The target is a bacterial PemK/MazF family toxin from a type II toxin-antitoxin system. Its binding site spans loops, strands and a helical surface.

Target sequence: MKRTDIVTVVLAGDLGKPRPALVLQSDLFFQSASVVVAPMTSDISDAPFARVTVHPTGANGLRKPTQIMLDKITNLRREKVGKIIGTLENDRMAQVEKALSIFLGLA

Our starting binder, a 94-residue minibinder: GEEEEEALKKQKAFGKDFQKYVDKGADGEKAQEAALAVVILQLMDLILVLMGFSLKQEVEILKEAYKEMKADGELTLESIKKFVKAFKKEVKKH

Modelled complex:
């Protein structure tokens, strides 16, 4: 599992139902018992600075338009991460990184 | 060269210490703060690479900013704001 992977996760409040999440943590730093993810939702909202909409492709494994929730990024233990369902395309990942930089006050 | 090899060693030591510090918040009350700190560090590293800083300069800038975040002794949204503020100040010095 690596940064740019789209994985299944089980979060508190999801009643045990897995949801997709984008892995944001890279190997730049020492591997840990935890991983940083941005949860994804098919419930599209109009929050352009905190959310990035991604359309299905063969590479990303999504089945419908899905929104990356940058306002809900979290740190999870690795055992709460399920399977890898795909990989986010580089152009979308660059958009996510730009949005994060603005959202977090680095740009 | 010897300078780049030493800088890489210092980068790995920094990364290990940073990860150990933020892991205290994993899957608990500080999970969001831990996530923010990690993502911010990764973005800071990307910014420094894109600005053309050497590996030695990157490590120096990141270590100075990290000292400011750690000064509070607790990972909080306020300590993360200090991290960002210190990073911007260090970048301007270079």

Binder helix 2 lies across target V36, I73, N75 and L100, while helix 1 meets the loop around target F30 and helix 4 reaches target G105 and L106. Every structure and binding effect here is computed and would need experimental confirmation.

Q: Which direction does predicted affinity move with Q to E at position 19, L to A at 50 and E to R at 58?

A: Upward, giving a new working design. Binder residue 19, in helix 1, still packs against target F30 and S32, but now hydrogen-bonds to the S32 backbone. Positions 50 and 58 make no steady contact before or after, and no single replacement can take the credit.

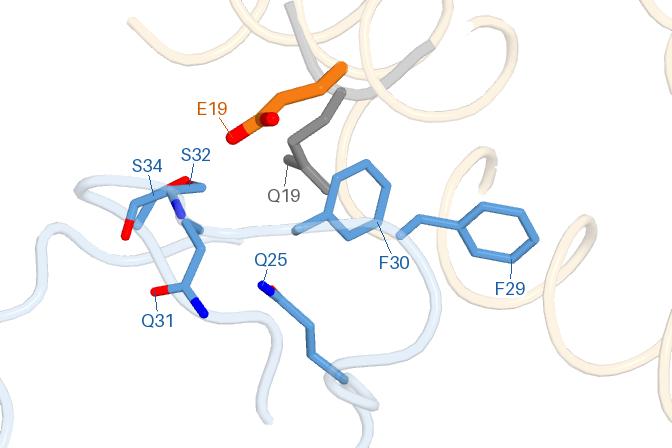
Q to E at 19 near target F29, F30 and S32, with the old side chain gray, the new orange and target residues blue. In every panel, a dashed line is a polar contact in that particular model; some don't hold up in repeat predictions, and the text doesn't count them.

Q: Consider L to E at position 55. Does it raise, lower or preserve predicted binding?

A: Roughly preserves it, and the working design stands. Neither side chain at this helix 3 position steadily touches the target, which may explain why a charge is tolerated.

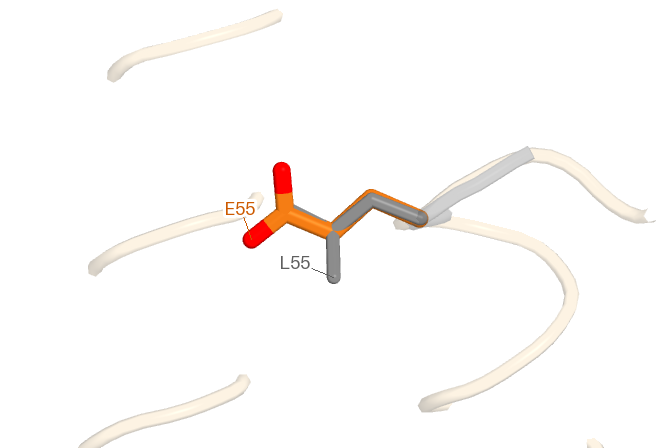
L to E at 55, with no target residue close enough to draw.

Q: Is A to L at position 26 harmful or helpful to the modelled complex?

A: Harmful. The helix 1 alanine grazes target N75, but leucine finds no steady partner, and binder Q42 loses its hydrogen bond to the target L24 backbone. The added bulk may disturb the fit.

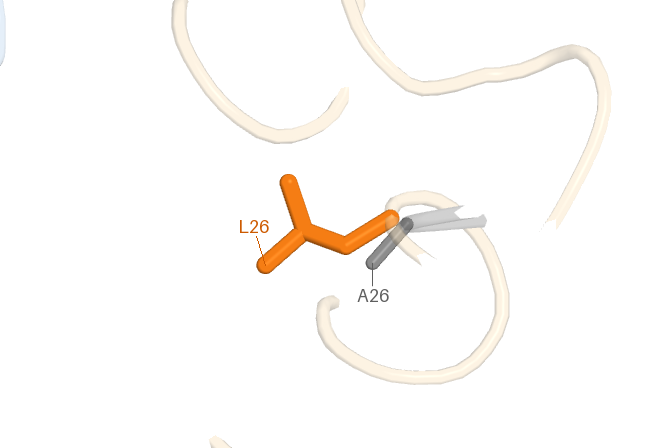
A to L at 26, with the old binder overlaid on the new pose.

Q: Where does predicted affinity go with Q to S at position 11, L to Q at 41 and I to G at 47?

A: Downward. Residue 11 stops packing on target F29, residue 41 keeps that contact but turns polar, and residue 47 loses its light touch on target L106. Glycine may also destabilize helix 2.

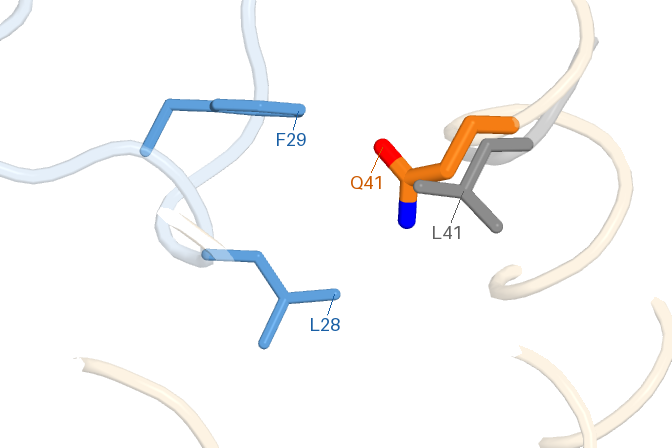
L to Q at 41 beside target L28 and F29.

Q: Consider I to F at position 40. What happens to predicted binding?

A: It falls. Both side chains pack on target L104, but along helix 2, binder A35 loses target V36 and I73, and binder L36 also loses I73. The ring may be too bulky to let the helix settle.

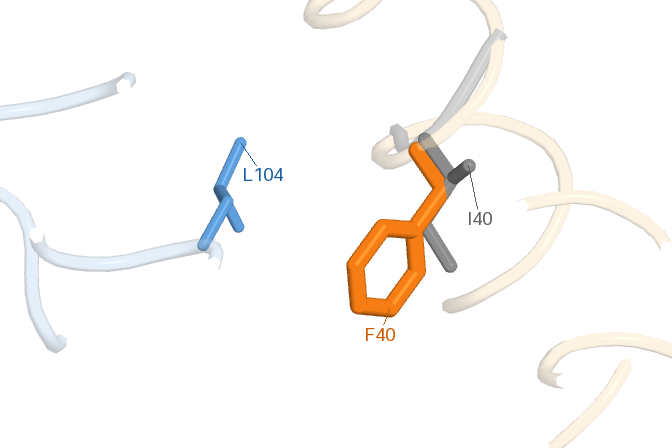
I to F at 40 beside target L104, with the old binder overlaid.

Q: Are F to H at position 18, Q to N at 32 and L to E at 41 harmful or helpful?

A: Very harmful, by prediction: no reliable bound arrangement emerges. Binder F18 and L41 had packed on target F30 and F29, while binder Q32 only brushed the target. Polar groups plausibly suit those aromatic rings poorly.

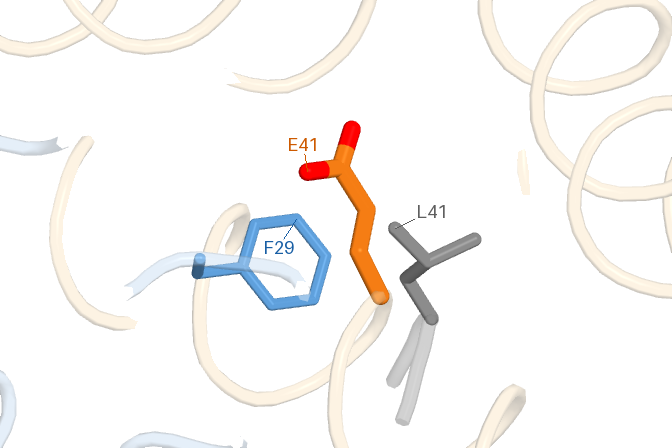
L to E at 41 beside target F29.

Q: Which way does predicted affinity move with V to I at position 39?

A: Upward, and we carry it forward. The pose shifts, and this helix 2 residue trades target L24, I73 and L100 for V36, T74 and N75. Binder A35 gives up contacts there, while binder Q42 gains a hydrogen bond to target R3. One extra carbon seems to favor a different seating against the strands.

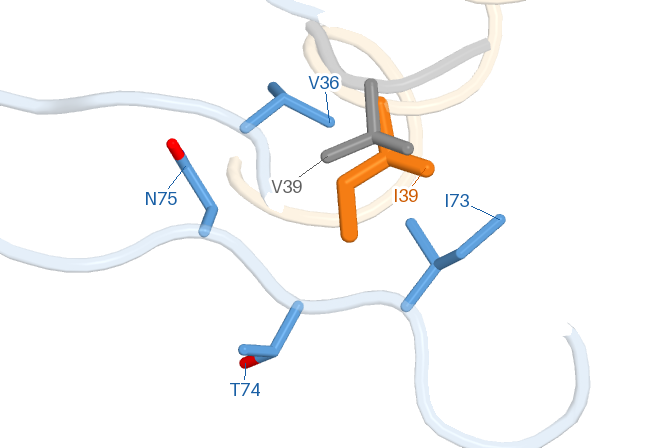
V to I at 39 among target V36, I73, T74 and N75, with the old binder overlaid.

Q: Consider I to F at position 39. Is predicted binding raised, lowered or preserved?

A: Sharply lowered, with no dependable pose. The space against target V36, T74 and N75 apparently accommodates a branched aliphatic side chain but not a rigid ring.

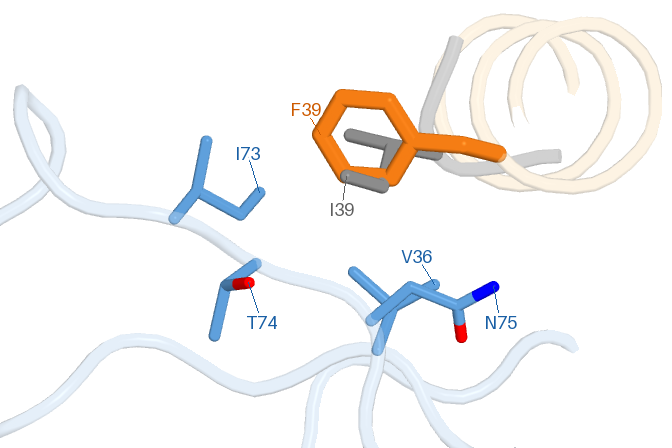
I to F at 39 near target V36, I73, T74 and N75.

Q: Is A to S at position 50 harmful or helpful in the model?

A: Harmful. In the working design, this helix 2 alanine now packs on target E97. Serine loses that contact, the pose shifts, and binder Q11 leaves target L28. A small nonpolar group seems to fit better.

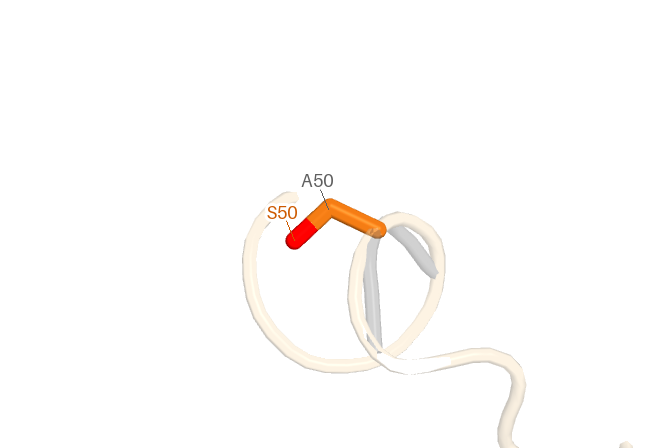
A to S at 50, with the old binder overlaid on the new pose.

Q: Which direction does predicted affinity take with L to I at position 55?

A: Downward. Leucine's faint contact with target L28 goes, as do hydrogen bonds from binder Q11 and Q42. Glutamate was tolerated here in an earlier design, so the contacts offer no simple explanation.

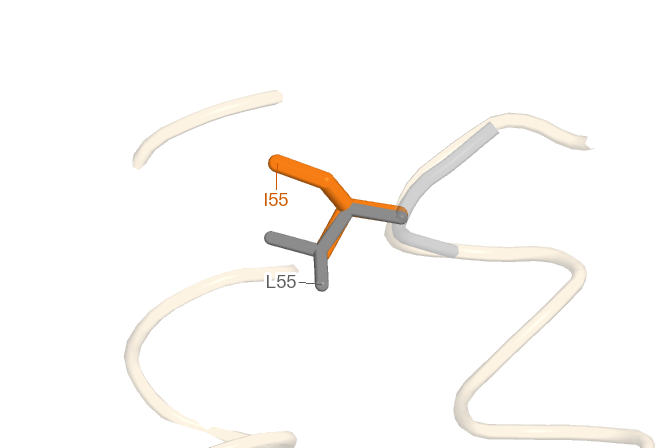
L to I at 55, with the old binder overlaid on the new pose.

Q: Consider V to A at position 22 with L to A at 43. How does predicted binding respond?

A: It drops steeply. Position 22 has no steady target contact either way. Binder L43 had packed on target I73 and L100, and alanine reaches only L100, probably leaving a hydrophobic gap.

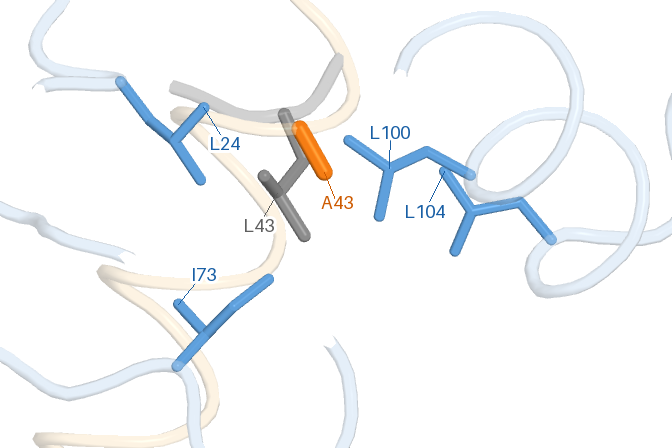
L to A at 43 among target L24, I73, L100 and L104.

Q: Are Q to N at position 42, I to V at 47 and K to R at 88 harmful or helpful?

A: Neither; the prediction is roughly neutral, and we keep the working design. Binder N42 retains the hydrogen bond to the target S26 backbone but loses the one to R3. Binder V47 still packs on target L100, S101 and L104, and binder R88 on target G105 and L106.

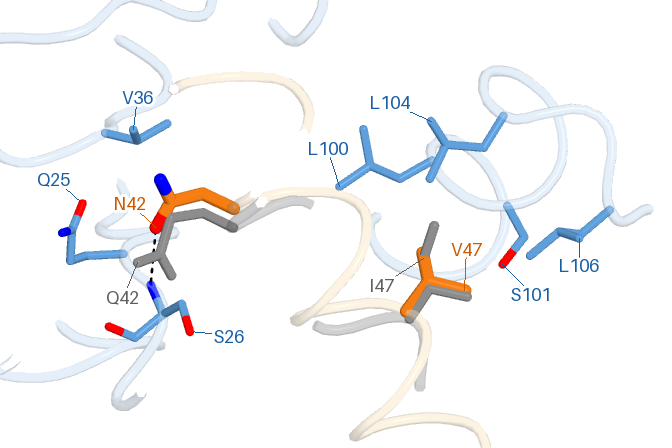
Q to N at 42 and I to V at 47 near target Q25, S26, V36, L100 and L104.

Q: Which way does predicted affinity move with V to L at position 59 and K to R at 88?

A: Downward. Binder L59 newly brushes target F29, and residue 88 exchanges packing for a hydrogen bond to the target G105 backbone. The pose shifts and binder I39 loses target T74 and N75, which may be the cost.

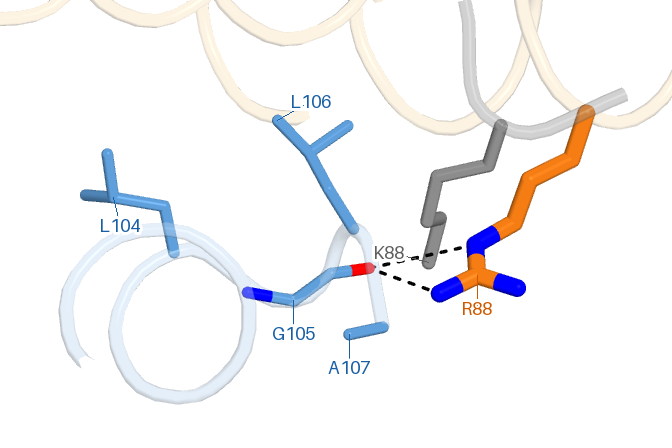
K to R at 88 near target L104, G105 and L106.

Q: Consider E to K at position 2, V to E at 49 and K to R at 88. Do they raise, lower or preserve predicted binding?

A: They lower it. Position 2 stays off the interface, residue 49 loses its slight contact with target R3, and binder R88 again bonds to target G105 in a shifted pose. Binder E19 gains hydrogen bonds, apparently without compensating.

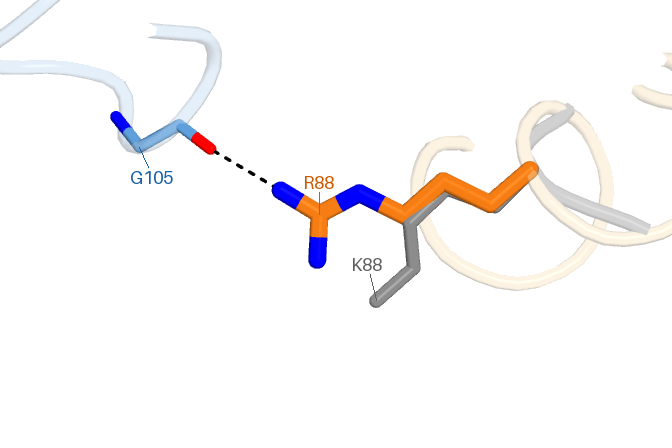
K to R at 88 beside target G105, with the old binder overlaid.

Q: Are L to F at position 8 and A to T at 50 harmful or helpful to the modelled complex?

A: Harmful. Residue 8 loses its touch on target L28, and threonine, like serine, loses target E97 as the pose shifts. That fits a preference for alanine at 50, though this round cannot isolate it.

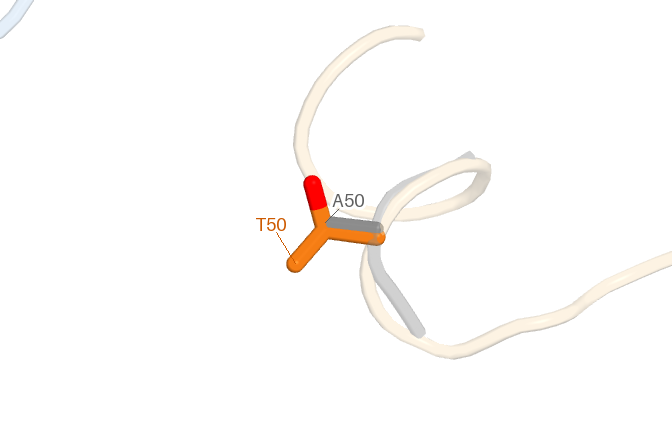
A to T at 50, with the old binder overlaid on the new pose.

Q: Where does predicted affinity go with G to I at position 15 and Q to N at 42?

A: Upward, and both enter the working design. Glycine barely reached the target loop, whereas isoleucine packs from helix 1 on target L28 and F29. Binder N42 loses target R3, keeps the S26 backbone bond and adds F29. Covering these hydrophobic residues plausibly helps, but neither replacement is tested alone.

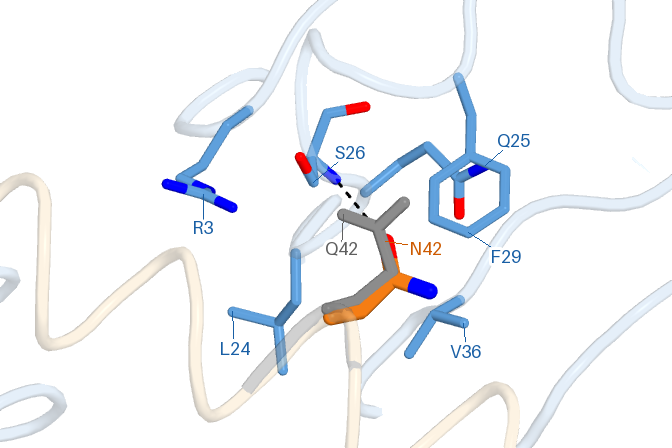
Q to N at 42 among target R3, Q25, S26, F29 and V36.

Q: Consider V to E at position 49, K to T at 70 and K to R at 88. What becomes of predicted binding?

A: It falls a long way. Residue 49 loses its brush with target R3, position 70 has no steady contact, and residue 88 keeps target L106 but loses G105. Binder Q11 and K12 also release target L28 and F30. The culprit is unclear.

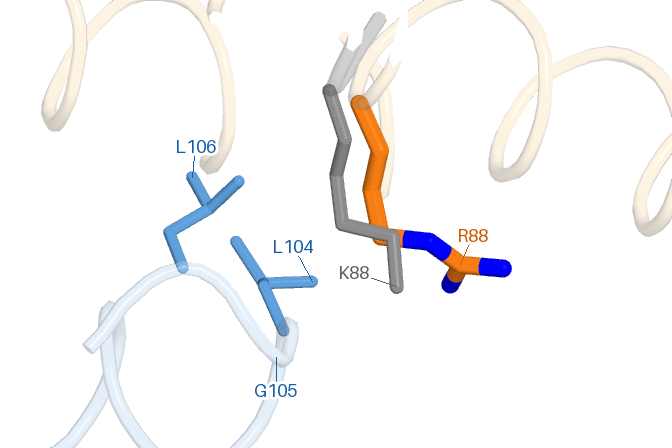
K to R at 88 beside target L104, G105 and L106.

Q: Are V to A at position 22 and A to Q at 35 harmful or helpful?

A: Predicted to be harmful, although binder Q35 gains packing on target N75 and position 22 stays out of contact. The contacts don't explain it; trimming the valine might weaken the binder's own packing.

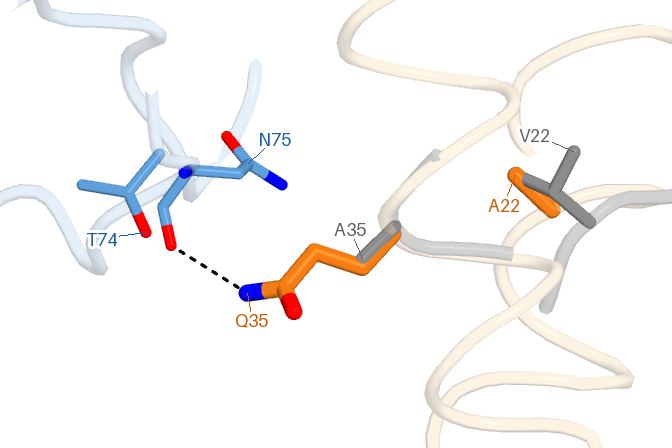
A to Q at 35 and V to A at 22, with target T74 and N75.

Q: Which direction does predicted affinity move with Q to R at position 11 and R to S at 58?

A: Steeply downward, leaving no trustworthy pose. Binder Q11 had packed on target L28 and bonded to its backbone, and binder R58 had formed a salt bridge with target D27. Serine cannot supply that charge and arginine may crowd the loop, but we cannot separate their effects.

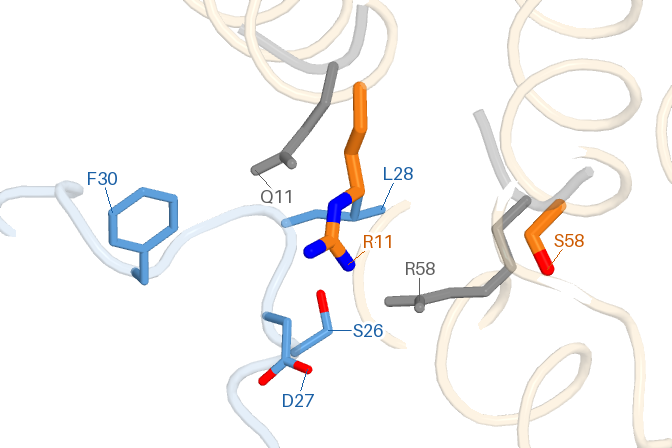
Q to R at 11 and R to S at 58 near target S26, D27, L28 and F30.

The best design overall is the working design from round 16: GEEEEEALKKQKAFIKDFEKYVDKGADGEKAQEAALAVIILNLMDLILVAMGFSLKQRVEILKEAYKEMKADGELTLESIKKFVKAFKKEVKKH

It carries I15, E19, I39, N42, A50 and R58, and is predicted to bind far better than the start, with a confidently modelled interface.

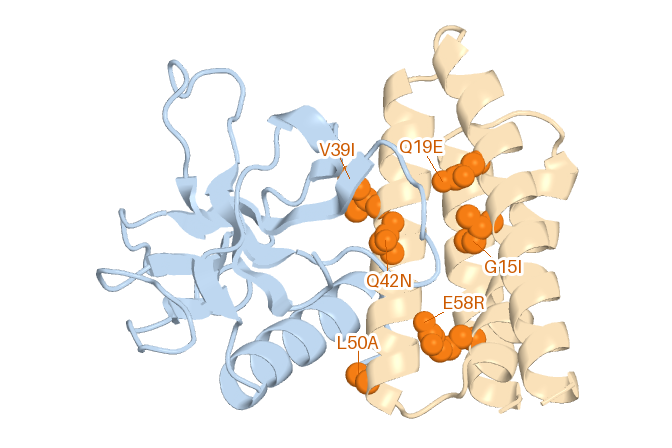
The final complex, with the target pale blue, the binder pale orange and side chains that differ from the start as orange spheres.

So what does this target want? The predictions favor aliphatic side chains along binder helix 2: isoleucine at 39 against target V36, I73, T74 and N75, leucine at 43 and 46 and isoleucine at 47 around target L100, and alanine at 50 beside target E97. They favor nonpolar cover for target F29 from binder I15, F18 and L41, and packing on target L106 from binder F87 and K88.

Polar partners complete the modelled interface: binder Q11 and N42 bond to the target backbone at L28 and S26, while binder D45 and R58 pair with target R3 and D27. The predictions argue against rings at binder positions 39 and 40, leucine at 26 and hydroxyl groups at 50. Less certainly, since these changes came in groups, they discourage shrinking 43, making 18 or 41 polar, and replacing Q11 or R58.